# Side-chain requirements for a nanobody against lmo0166

The target is the UPF0213 protein lmo0166. Its modelled binding site spans a strand surface and neighbouring helices, combining hydrophobic side chains with both acidic and basic groups. All structures and binding effects described here are computed, not measured.

Target sequence: MAKASEHFFYVLKCSDNSYYGGYTTDVLRREAEHNAGIRCKYTKTRRPVKVIHFEKFETRSEATKAEAAFKKLSRKNKDAYLIQREEESE

Starting nanobody (VHH) sequence: EVQLVESGGGLVQPGGSLTLSCAASGFTFRIARMAWYRQAPGKKRELVAGINSRGETAYMDSVKGRFTISRDNAKNSVYLQMNSLRAEDTAVYYCAAFLAGIDFKEYWGQGTLVTVSS

Numbering is sequential along each chain and follows no antibody scheme. Each variant is made from, and compared with, the working design, meaning the best design so far.

## CDR3 and CDR1 between the target's strands and C-terminal helix

Relative to the starting design, L99→V gives an equivalent predicted binder. In CDR3, L99 has no stable contact with the target, and valine only grazes target E86, so this position appears to contribute little directly. The mutation is not kept.

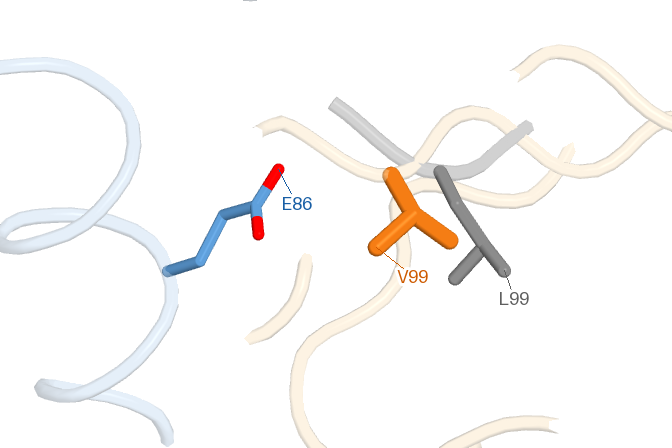
L99→V near target E86, with the old side chain in gray, the new one in orange and target residues in blue. Throughout, dashed lines are the polar contacts of just the one model drawn; the text counts only contacts that most of the models share.

The predicted consequence of I31→R is preserved binding. In CDR1, isoleucine rests against target E87, whereas arginine packs against and forms salt bridges with both E86 and E87. Binder S53 loses its hydrogen bond to target E86, which may offset the favorable charge pairing. The working design is unchanged.

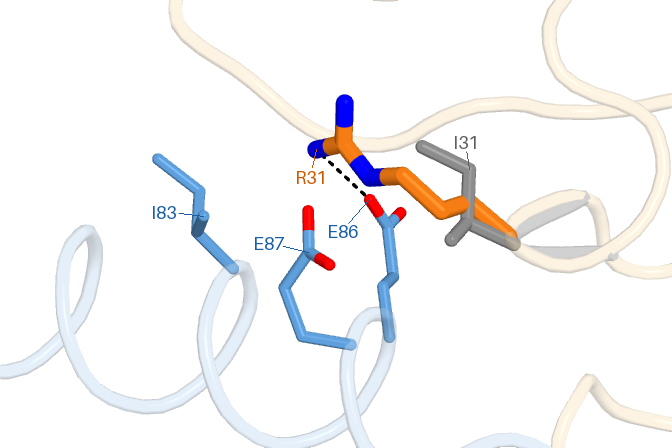
I31→R with target I83, E86 and E87.

Once F104→M is made, the modelled interaction with the target is strengthened. The CDR3 phenylalanine lies against target K13 and I52. Methionine packs against Y19, I52 and L82, and its backbone hydrogen-bonds to K13 and Y19, suggesting that a flexible side chain lets the loop seat more closely than a rigid ring does. M104 is carried forward.

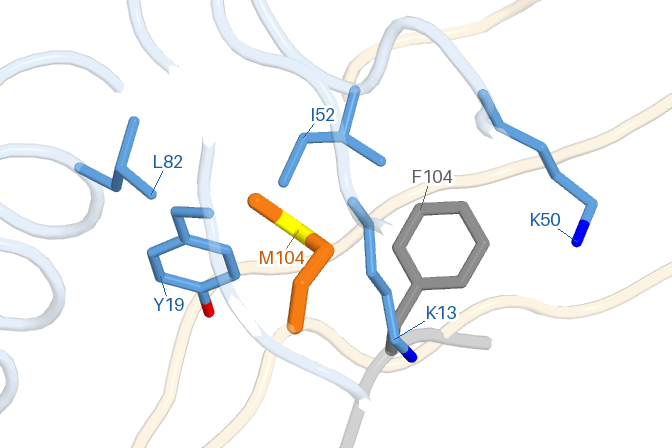
F104→M with target K13, Y19, K50, I52 and L82.

Our calculations indicate that L99→M + A100→Y strongly disfavors complex formation. Binder L99 only skims target E86, but A100 fits against L82, I83 and E86 and makes a backbone hydrogen bond to E86. The variant cannot be placed reliably on the target. Crowding by tyrosine is plausible, although the two effects are not separated, and neither mutation is kept.

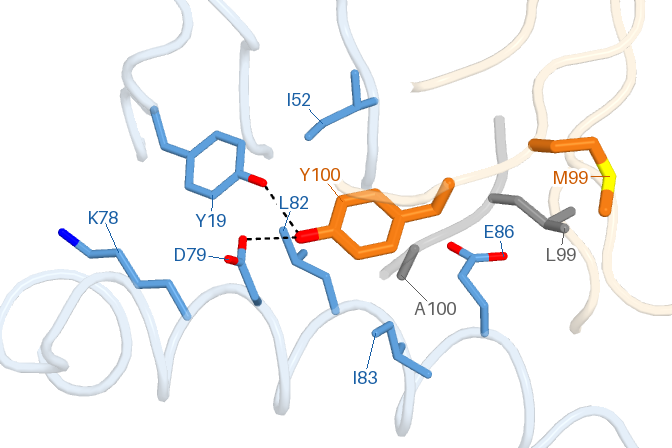
L99→M + A100→Y with target Y19, I52, K78, D79, L82, I83 and E86.

Relative to the working design, R33→D makes the nanobody a far poorer predicted binder. This CDR1 arginine hydrogen-bonds to target H53 and the backbones of I52 and L82, and forms a salt bridge with E86. Aspartate yields no dependable model of the complex, probably because it cannot reach these partners and brings negative charge near E86. It is discarded.

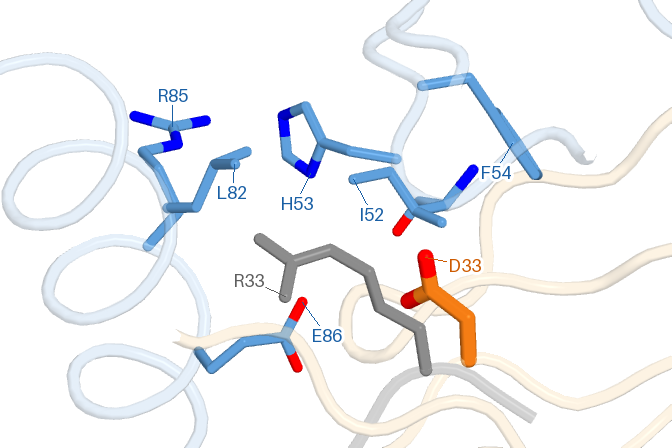
R33→D with target I52, H53, F54, L82, R85 and E86.

The computed consequence of A100→V is weakened binding. Alanine's contacts with target L82, I83 and E86 give way to an uncertain binding mode. Valine is also hydrophobic, but its branched side chain may be too wide this close to the helix. Alanine stays.

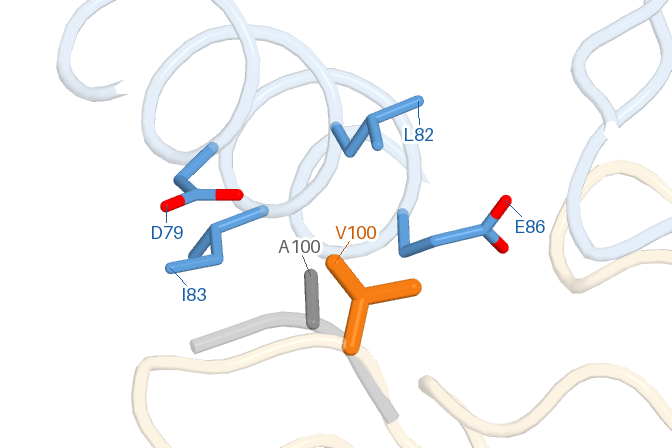
A100→V with target D79, L82, I83 and E86.

Once M104→I + E106→Y is introduced, the predicted interaction is severely undermined. Binder M104 engages target K13, Y19, I52 and L82, while binder E106 forms salt bridges with target K13 and K50. No reliable arrangement emerges for the variant. Branching at 104, loss of charge at 106, or both could be responsible, and the pair is dropped.

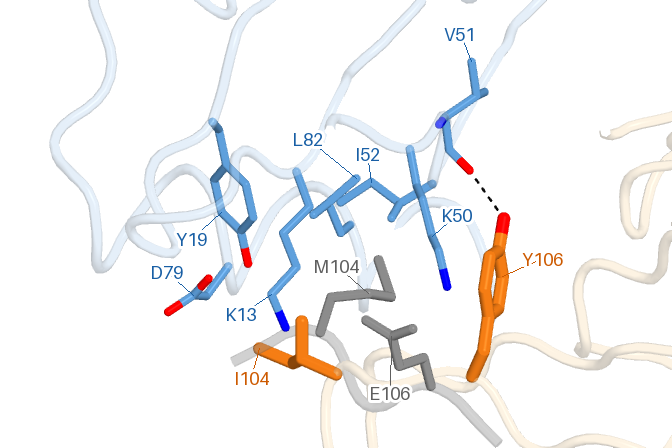
M104→I + E106→Y with target K13, Y19, K50, V51, I52, D79 and L82.

The calculations indicate that A100→G strongly disfavors association. Glycine removes the methyl group that meets target L82, I83 and E86, and the nanobody's placement becomes uncertain. Lost packing or a looser backbone could explain this. Together with the valine result, it suggests a space closely matched to alanine, which is retained.

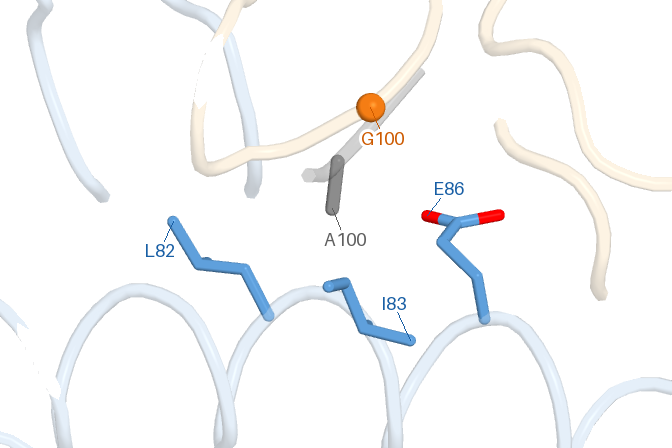
A100→G with target L82, I83 and E86.

Compared with the working design, I31→R + L99→V makes the nanobody a far better predicted binder. Before and after, residue 31 lies against target E86 and residue 99 only brushes it, so the contacts do not explain the gain. Each mutation was neutral alone in the starting design, suggesting that the benefit depends on their combination, on M104, or on both. The pair is carried forward.

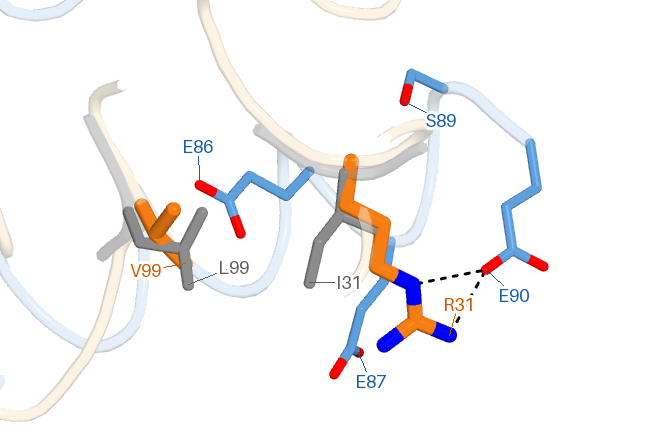
I31→R + L99→V with target E86, E87, S89 and E90.

The expected consequence of R30→H + M104→F is weakened binding. Binder R30 forms a salt bridge with target E90, whereas histidine scarcely reaches S89. Phenylalanine at 104 contacts target K13 and I52 but lacks methionine's backbone hydrogen bonds to K13 and Y19. This agrees with the earlier preference for methionine, although the lost salt bridge may also matter. Neither mutation is kept.

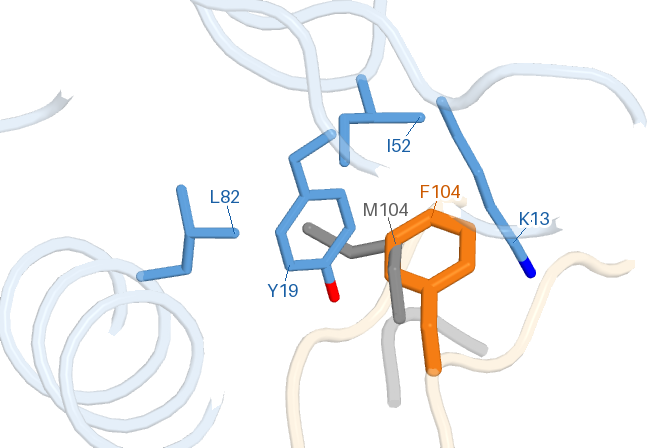
M104→F with target K13, Y19, I52 and L82.

Once R31→H is made, the modelled interaction is preserved. Arginine lies against target E86, and histidine against both E86 and E87. Because histidine is mostly uncharged at neutral pH, a full positive charge seems unnecessary here. The working design keeps R31.

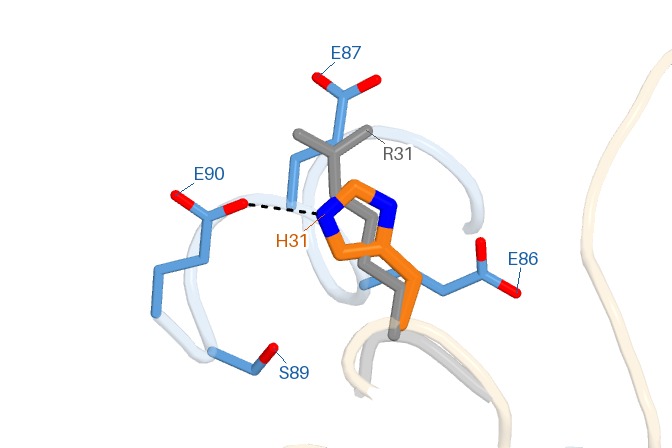
R31→H with target E86, E87, S89 and E90.

## The target strand around I52 and F54

Our calculations indicate that N52→E disfavors complex formation. At this CDR2 position, both residues contact target F54 and hydrogen-bond to its backbone. However, binder E56 loses its hydrogen bond to the backbone of target K56, so the longer, charged side chain may disturb neighbouring contacts along the strand. N52 stays.

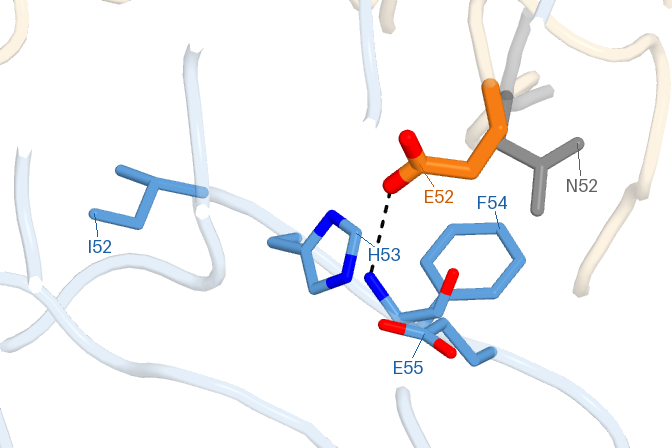
N52→E with target I52, H53, F54 and E55.

Relative to the working design, F98→Y + G101→Q gives a far poorer predicted binder. Either ring at 98 rests on target I52. Binder G101 lightly touches target D79 and I83, while glutamine packs against I83 and adds hydrogen bonds to E86 and E87. Meanwhile, binder D103 loses its salt bridge with target R75, and binder M104 its backbone hydrogen bond to target Y19. CDR3 may be displaced, though neither mutation can be singled out, and both are dropped.

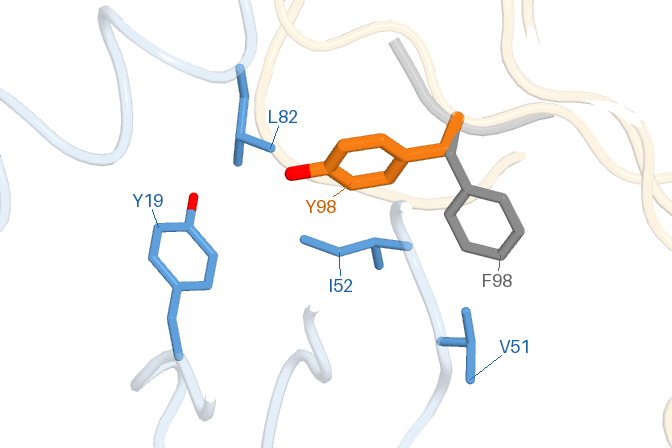
F98→Y with target Y19, V51, I52 and L82.

The predicted consequence of R33→L is strengthened binding. Arginine's hydrogen bonds and its salt bridge with target E86 are exchanged for packing against V51, I52 and F54. Leucine probably covers this hydrophobic patch without the cost of burying a charge, a cost that arginine could partly repay through polar contacts and aspartate presumably could not. L33 is carried forward.

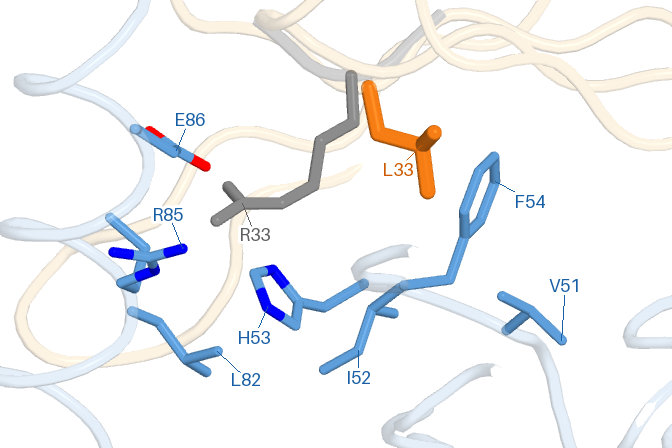
R33→L with target V51, I52, H53, F54, L82, R85 and E86.

Once F98→M is made, the computed interaction is undermined. Phenylalanine spans target K50 and I52, whereas methionine retains only I52. A broad, flat ring appears to cover this surface better than a flexible chain, in contrast to binder position 104. F98 stays.

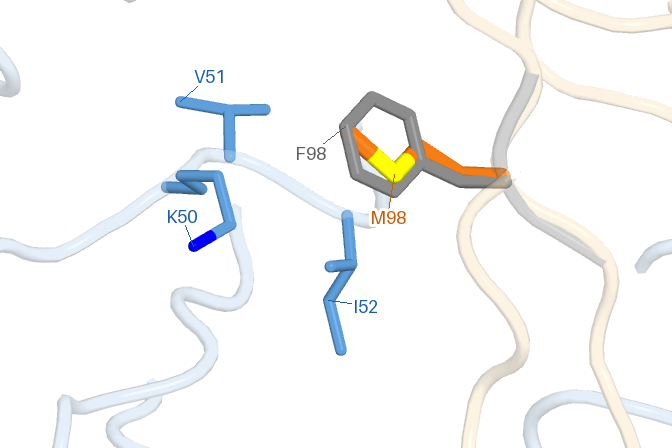
F98→M with target K50, V51 and I52.

## The CDR3 tip near target D79 and I83

The calculations indicate that I102→V is neutral toward complex formation. Both side chains make only glancing contact with target D79, so shortening this one probably sacrifices little buried surface. The working design keeps I102.

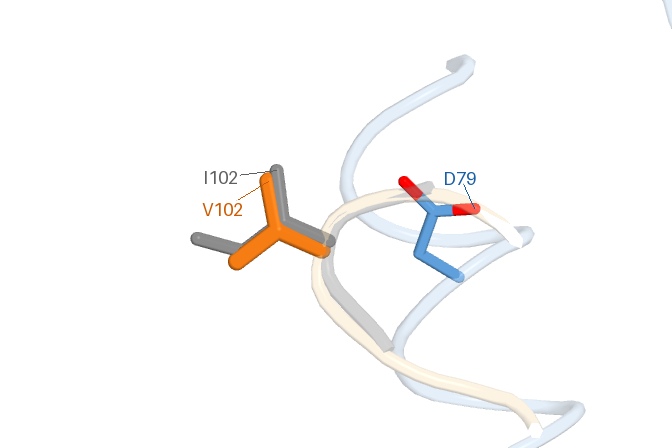
I102→V with target D79.

Compared with the working design, G101→W makes the nanobody a far poorer predicted binder. Where glycine only grazes target D79 and I83, tryptophan packs against I83 and E86 and makes a backbone hydrogen bond to E86. However, binder D103 and D61 lose their salt bridges with target R75 and R29, respectively. The R75 bridge also disappears in the variant containing Q101, suggesting that a large side chain here gains local contacts at the expense of the wider fit. G101 stays.

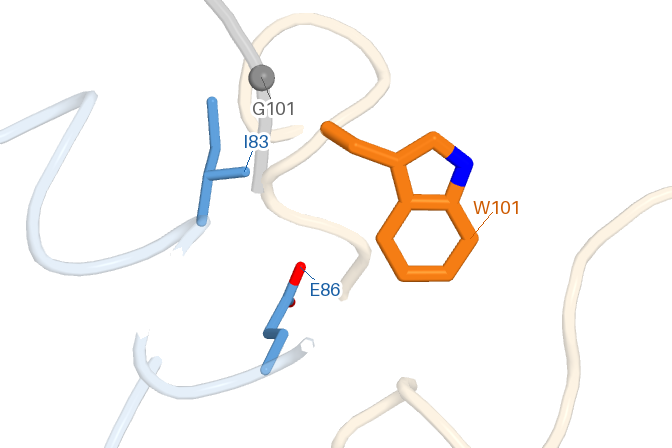
G101→W with target I83 and E86.

## The whole interface

The best design overall carries I31→R + R33→L + L99→V + F104→M. It is predicted to bind far better than the starting design, and its interface is modelled with confidence.

Final sequence: EVQLVESGGGLVQPGGSLTLSCAASGFTFRRALMAWYRQAPGKKRELVAGINSRGETAYMDSVKGRFTISRDNAKNSVYLQMNSLRAEDTAVYYCAAFVAGIDMKEYWGQGTLVTVSS

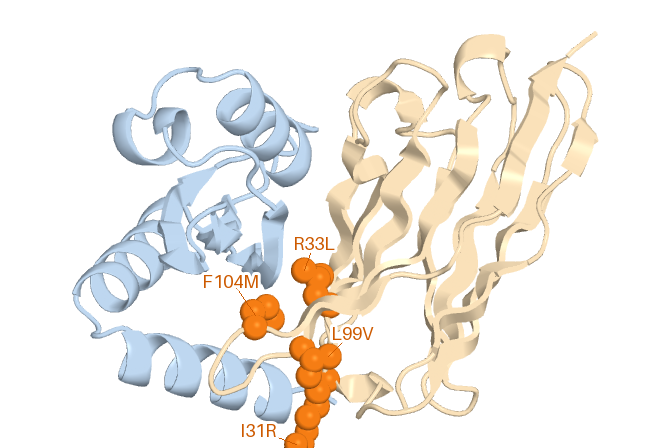
The final complex, with the target in pale blue, the binder in pale orange and side chains that differ from the start as orange spheres.

The predictions favor a hydrophobic centre on the target's strands: binder L33 against target V51, I52 and F54, a phenylalanine at 98 across target K50 and I52, and a flexible methionine at 104 whose backbone reaches target K13 and Y19. Beside these, asparagine is preferred to glutamate at binder position 52. Against the C-terminal helix, the models favor small residues, specifically alanine at 100 and glycine at 101.

Complementary charges surround this centre, with binder D61, K64, D103 and E106 pairing with target R29, D26, R75 and K50, respectively, although their individual contributions are not isolated. Binder position 31 accepts arginine or histidine, and 102 accepts isoleucine or valine. R31 and V99 show a predicted benefit as a pair alongside M104.

The predictions argue against aspartate at 33, methionine at 98, either enlarging or removing the side chain at 100, bulk at 101 and phenylalanine at 104. They also disfavor adding local contacts where these come at the cost of salt bridges and backbone hydrogen bonds elsewhere in CDR3.